Client: My target is a DUF4262 domain-containing protein from Geodermatophilaceae: MTTDPQTIAWLDQEDAHLATVVRQSRFAVQYVGSGEEPGEPAFGYTVGLFGLGHPELVMVGLGPERTHALLGEVAAMVVDGRDLVPGELVSWDGWAGRLHVEVCPNPGEVLFAANRFYQRPAEYSVPAYQLAWPHCDGVFPWEAGYPCGPECQPRPGTWRA

My starting minibinder is: GDDDDRFIYVTPEQELLSLALVNQPAVDRLLSSGRFPSDDPTRRRIAEARRERYRDPGTSPAERAVILLDILRAELGSLAAIRAAFRSFVAALR

The two are predicted to dock like this:
């Protein structure tokens, strides 16, 4: 079985692309599609905020468009100087929702492209915060009345890439 | 648009290529384990050729990562099993 040359070419080009995006736009958002097994959720994360002295940001359980939009908004605040604090709620004008900032305790099991970009093995991973999103009724996963099971939005440390 | 240039969509398999590239000790331990030998001479010869190419100093990091996934799929059979093996070897590096 020979090695897929299209995948090799893609991987060679991805490093240059990430470097260009981070240089020009301060961060990229990488979205990883769901796997084949029930415990393999889709998720997205930033690459670039570590270079500004801030943890990367992670979201899990949302589709690509919403993940891109929400991570992009919060990451732009960080680019503008916001230093997020675990436990805080984040919102902005024009959006009725809010996001809860939580420490991601296992970033080396989640942020593979960020750690590749910064050349960090898993045990010395760049730090990350997970942004918890509320269900349509404004209820977070840890609150009474949360309408989904735990697989809708896994808690920090209970899931990995 | 500008927003599209910043957004990168990857498959879970493509994401594992990044893991393989940053965790060389775990990769080396996985390849050295020999846990999935084959009695089929053709499969054994293919596995040996892949490992030889993987270790070749002339093999690029990108080709090395893709060869690793080829080895892991042939030996473990599924993406879920590959993930489980990586988790086990990464945890053992401490």
């Amino acid at each position: 079985m020979t090695t897929d040359p299209q995948t090799i070419a893609w991987l060679d080009q991805e490093d240059a692309h990430l470097a260009t995006v981070v240089r020009q736009s301060r961060f990229a958002v990488q979205y990883v599609g769901s796997g084949e097994e029930p415990g393999e959720p889709a998720f997205g994360y930033t690459v670039g905020l570590f270079g500004l002295g801030h943890p990367e940001l992670v979201m899990v359980g949302l589709g690509p468009e919403r993940t891109h939009a929400l991570l992009g908004e919060v990451a732009a605040m960080v680019v503008d100087g916001r230093d997020l604090v675990p436990g805080e709620l984040v919102s902005w004008d024009g959006w009725a929702g809010r996001l809860h900032v939580e420490v991601c305790p296992n970033p080396g099991e989640v942020l593979f492209a960020a750690n590749r970009f910064y050349q960090r093995p898993a045990e010395y991973s760049v730090p990350a915060y997970q942004l918890a999103w509320p269900h349509c009724d404004g209820v977070f996963p840890w609150e009474a009345g949360y309408p989904c099971g735990p697989e809708c939005q896994p808690r920090p440390g209970t899931w990995r890439a | 648009g500008d927003d599209d240039d910043r957004f990168i969509y990857v498959t879970p398999e493509q994401e594992l290529l990044s893991l393989a590239l940053v965790n060389q000790p775990a990769v080396d331990r996985l390849l050295s384990s020999g846990r999935f030998p084959s009695d089929d001479p053709t499969r054994r010869r293919i596995a040996e050729a892949r490992r030889e190419r993987y270790r070749d100093p002339g093999t690029s990091p990108a080709e090395r990562a893709v060869i690793l996934l080829d080895i892991l799929r042939a030996e473990l059979g599924s993406l879920a099993a590959i993930r489980a093996a990586f988790r086990s070897f990464v945890a053992a590096l401490r």

Where do they meet?

Consultant: The binder's strand, around residues 7–10, pairs with the target's V29–G33 stretch. Its second helix lies against target W10, L11, F112 and R116, while later helices reach both ends of the target chain. All structures and effects here are computed predictions about the interface, not measurements.

Client: How would you describe the impact of L19F on binding?

Consultant: Strongly positive, the prediction suggests. Like leucine, the new phenylalanine rests against target F112, but its ring probably covers that aromatic surface better. Binder V22 and V90 also reach target Q119 and A122, respectively. This mutant becomes the incumbent.

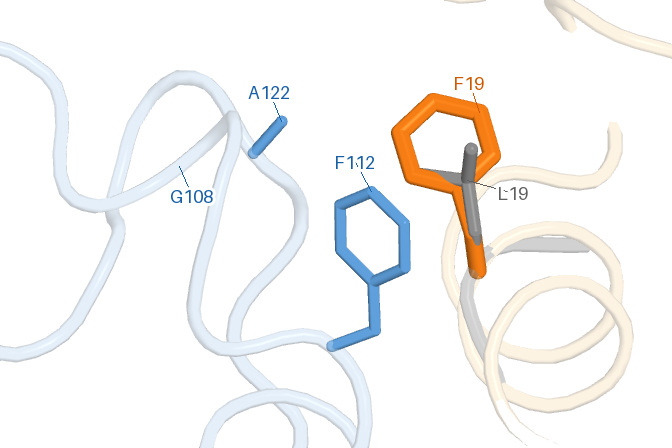
L19F beside target G108, F112 and A122, with the old side chain gray, the new one orange and target residues blue. Only one of the repeated predictions is pictured each time, with dashes for its possible hydrogen bonds; the description keeps to bonds found in a majority of the models.

Client: Would you expect L17K to destabilise the complex?

Consultant: Yes, that is the prediction. Lysine keeps leucine's contact with target L11 and adds T7, but a charge probably suits that greasy spot poorly. We keep the incumbent.

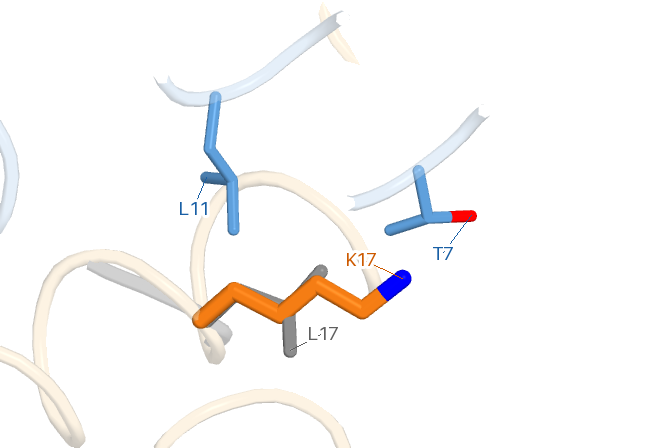
L17K with target T7 and L11.

Client: What do D3N, N23Y and E63D together do to binding?

Consultant: They greatly weaken predicted binding. Position 3 loses its backbone hydrogen bond to target H68, and the shortened residue 63 leaves target I8. Tyrosine 23 trades a hydrogen bond to the target's A122 backbone for one to G108, and lies against F112, P121 and A122. No single mutation can be blamed.

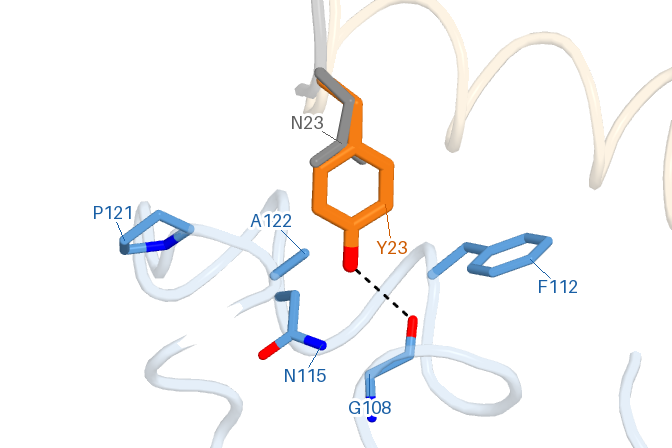
N23Y with target G108, F112, P121 and A122.

Client: Does E63K alone tend to improve or spoil binding?

Consultant: It is predicted to spoil it. Both side chains touch target I8, so that contact doesn't explain it. The reversed charge may matter, as may binder R87 losing its hydrogen bond to the target's R160 backbone.

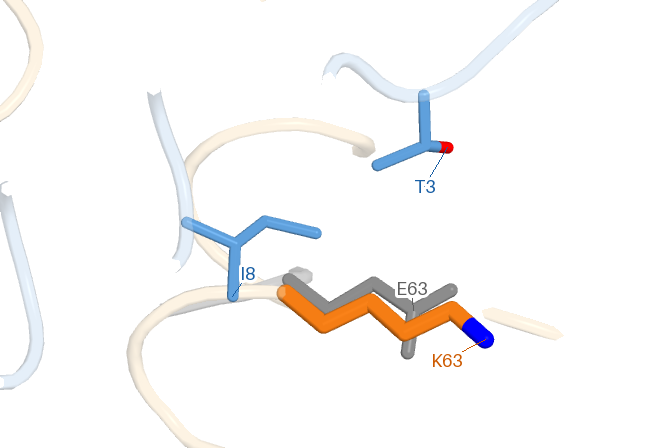
E63K with target T3 and I8.

Client: Is the Q14D, E15H, R43K mutant better, worse or the same as the incumbent?

Consultant: About the same in the model, so the incumbent stays. Position 14 still touches target W10, and 43 remains off the interface. Histidine 15 keeps the hydrogen bond to target Y45 and loses those to Q30 and the F112 backbone, perhaps compensating through new packing against F43.

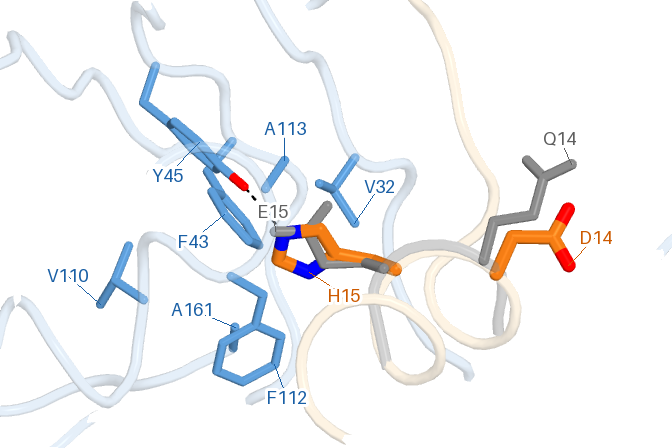
E15H and Q14D, with target residues including V32, F43, Y45 and F112.

Client: Categorise F7A with R83K and V90K: affinity-enhancing, reducing or neutral.

Consultant: Neutral, as computed, and not carried forward. Alanine 7 loses the ring's contacts with target V29, Y31 and P64, keeping only H68. Residue 83 loses its salt bridge to target E40, while lysine 90 forms one with E109. Gains and losses may cancel.

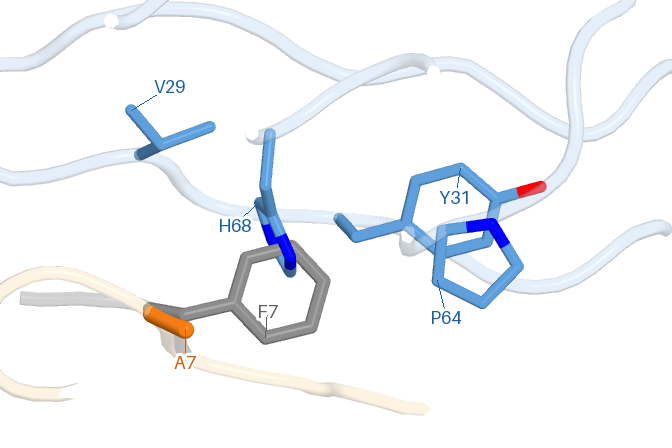
F7A with target V29, Y31, P64 and H68.

Client: How would L21M, V22Y and N23I affect binding?

Consultant: Negatively, by the prediction. Methionine 21 keeps target L11 but loses R116. Tyrosine 22 gains a hydrogen bond to the target's R120 backbone but leaves Q119. Isoleucine 23 cannot make asparagine's side-chain hydrogen bond to target A122 and loses steady contact. Any of these could contribute.

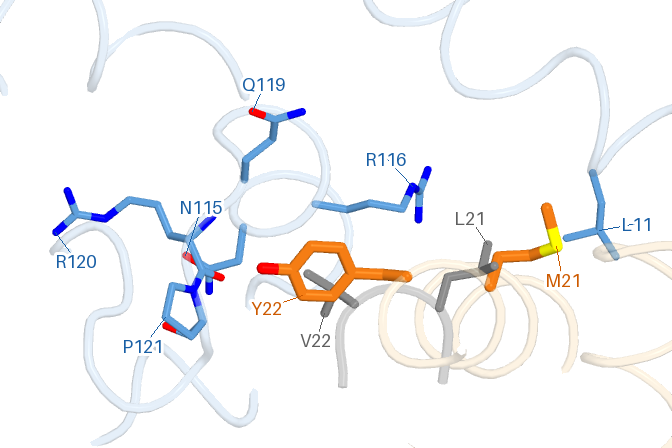
V22Y and L21M with target L11, R116, Q119 and R120.

Client: Would F7E, V22I and V66I destabilise the complex?

Consultant: Yes, the model suggests so. Glutamate 7 keeps only target H68, leaving a charge near a largely nonpolar patch. Isoleucine 22 shifts from target Q119 and R120 toward N115, and isoleucine 66 from target T3 to D4. The alanine mutant shed the same position 7 contacts without a net cost, so that loss alone may not explain this.

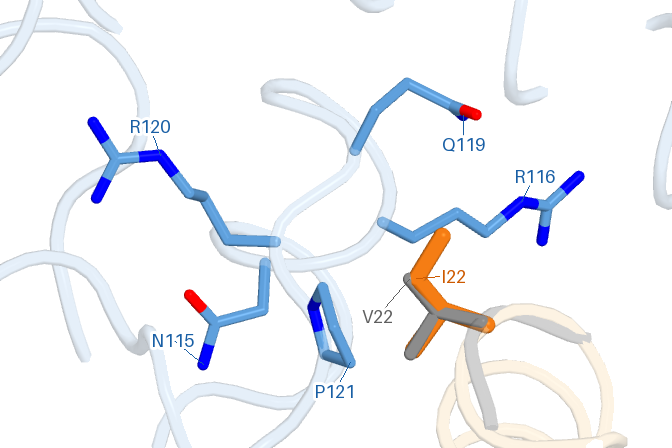
V22I with target N115, R116, Q119 and R120.

Client: What happens to binding with L16M, E63W and V90A?

Consultant: It is expected to weaken. Either residue at 16 only grazes target F112. Tryptophan 63 keeps target I8 and adds T3, but the small alanine 90 loses target E109 and A122, which could outweigh that gain.

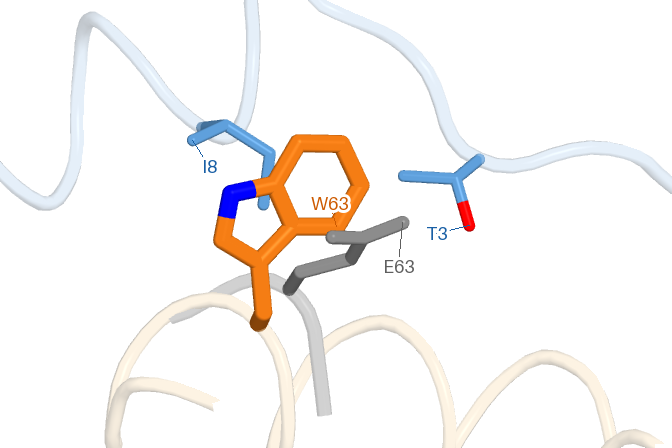
E63W with target T3 and I8.

Client: Do E15R, F19Y and N23F improve or spoil binding?

Consultant: They spoil it badly in the prediction. Arginine 15 gives up glutamate's hydrogen bonds to target Q30, Y45 and F112, bonding instead to the E109 and V110 backbone. Tyrosine 19 adds a bond to the target's A161 backbone, while phenylalanine 23 loses the one to A122. The new bonds apparently don't replace the original network.

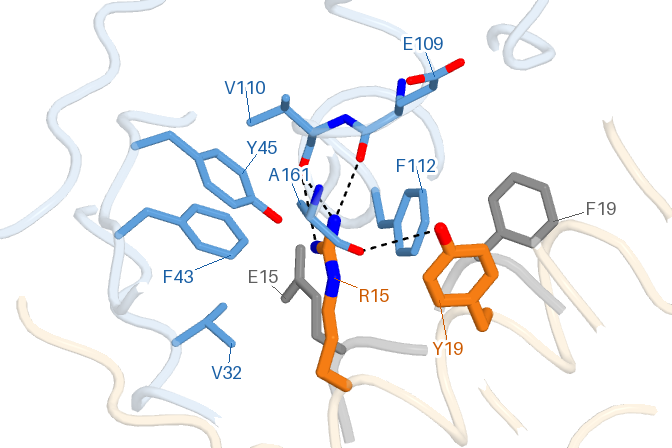
E15R and F19Y with target V32, Y45, E109, V110, F112 and A161.

Client: How does S18N with I67L compare with the incumbent?

Consultant: Better, as modelled, and it becomes the new incumbent. Asparagine 18 keeps serine's contacts with target F112 and R116, reaches A113 and hydrogen-bonds to R116. Position 67 touches target T3 either way. The longer polar side chain is a plausible cause, though neither mutation is tested alone.

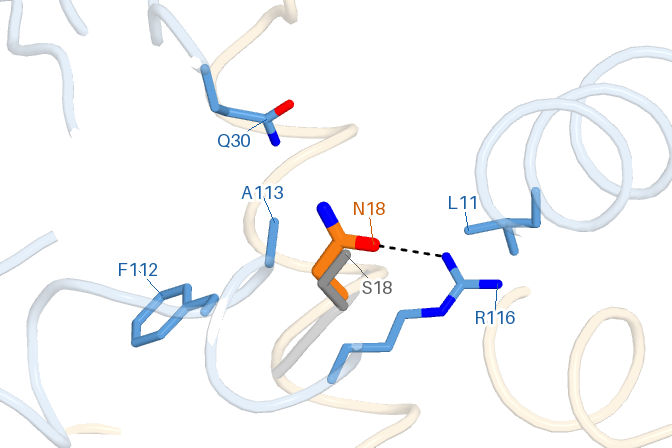
S18N with target F112, A113 and R116.

Client: How would you categorise F19Y with L21V?

Consultant: As predicted to reduce affinity. Residue 19 still meets target F112, and residue 21 still meets target L11 and R116, but binder V90 loses target A122. Tyrosine's hydroxyl finds no hydrogen-bond partner on the target here and may be costly to bury.

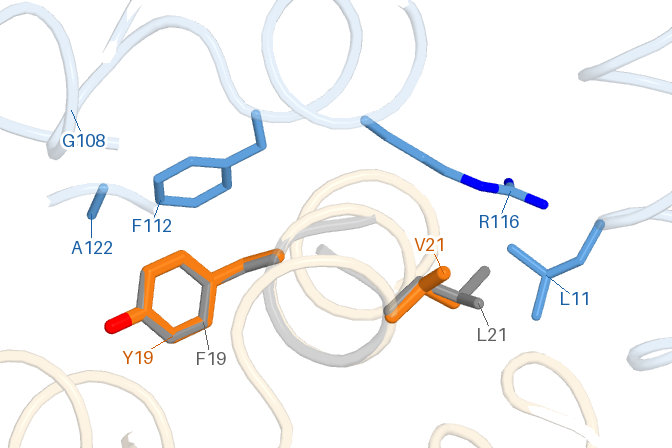
L21V and F19Y with target L11, F112, R116 and A122.

Client: What is the impact of D5F, I8V and A65L?

Consultant: Negative, according to the model. Phenylalanine 5 gains packing against target F27, V29, H68 and G72, while leucine 65 makes no steady contact. Valine 8 preserves the strand pairing but loses isoleucine's contacts with target H17 and Q30, and binder R6 lets go of target S25 and F27. Looser packing along the strand may be responsible.

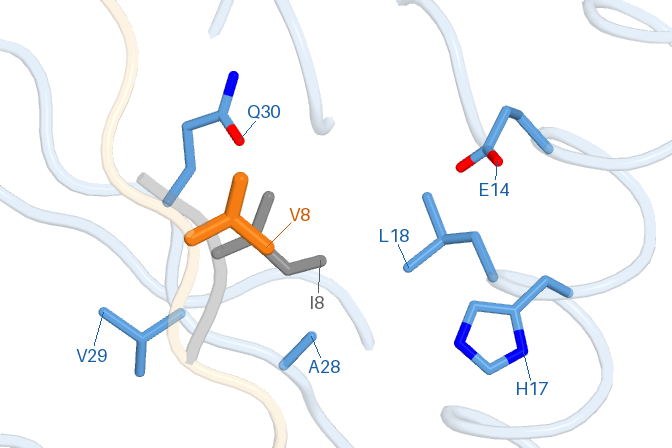
I8V with target H17, V29 and Q30.

Client: Would you expect L21V, A49R and A74E to destabilise the complex?

Consultant: No, it is predicted to be stabilised, and this mutant takes over as incumbent. Valine 21 retains target L11 and R116, and neither 49 nor 74 steadily touches the target, so the contacts don't explain the gain. It does hint that F19Y was the liability in the earlier pairing.

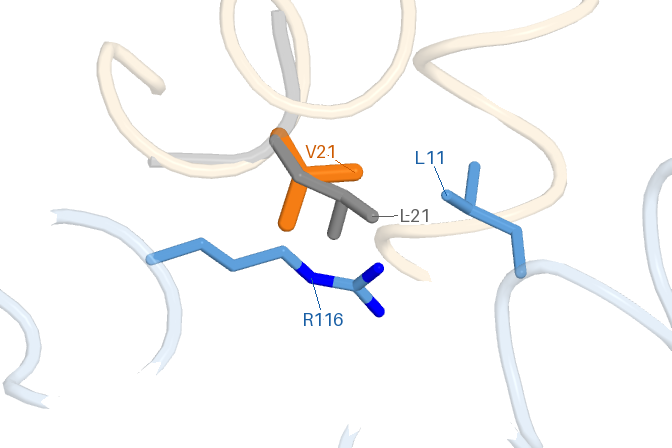
L21V with target L11 and R116.

Client: What does Q14D do on its own?

Consultant: It weakens computed binding. Aspartate still touches target W10, but a short, charged side chain may suit that ring less than glutamine does. Its earlier companions could have masked this cost.

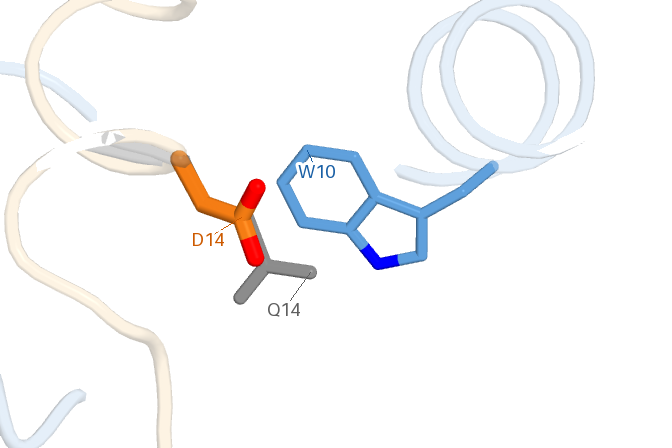
Q14D with target W10.

Client: Does V22E tend to improve or spoil binding?

Consultant: The prediction is that it spoils it. Valine touches target N115 and R116; glutamate leaves N115, reaches Q119 and R120, and hydrogen-bonds to the R120 backbone. It forms no salt bridge with either arginine. Since the tyrosine and isoleucine mutants also fare worse, a compact side chain may fit best.

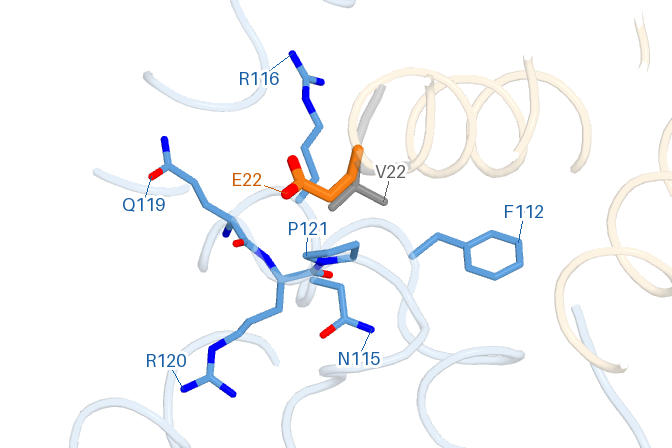
V22E with target N115, R116, Q119 and R120.

Client: Which design comes out best overall?

Consultant: The one carrying S18N, L19F, L21V, A49R, I67L and A74E, predicted to bind far better than the start, with a confidently modelled interface: GDDDDRFIYVTPEQELLNFAVVNQPAVDRLLSSGRFPSDDPTRRRIAERRRERYRDPGTSPAERAVLLLDILREELGSLAAIRAAFRSFVAALR

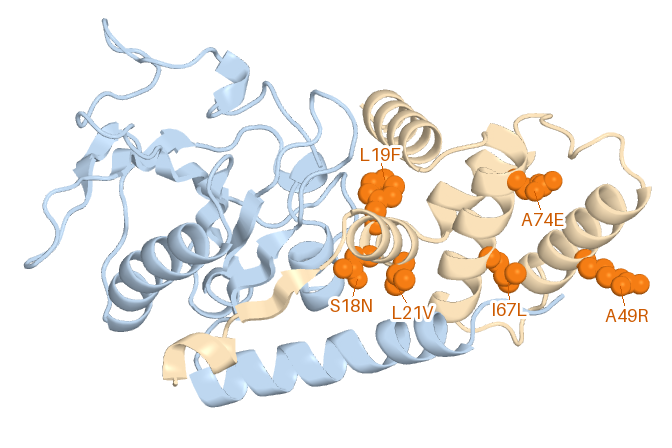
The final complex, with the target pale blue, the binder pale orange and side chains differing from the start as orange spheres.

Client: So what does this target want from a binder?

Consultant: The predictions favor a strand paired with target V29–G33, with isoleucine at binder position 8, followed by a helix covering target F112 and R116. On that helix, the clearest preference is phenylalanine at 19. They also favor glutamine at 14, leucine at 17 and valine at 22. Less certainly, they favor a hydrogen-bond partner for target Y45 at 15, a modest hydrophobic residue at 21, and asparagines at 18 and 23 for bonding to target R116 and A122. On a later helix, glutamate at 63 beats every replacement tried.

They argue against D14, K17, E22 and K63 in the binder and, from combined mutations only, against R15, Y19 and hydrophobic residues at 23. Extra contacts alone are no reason to expect tighter binding.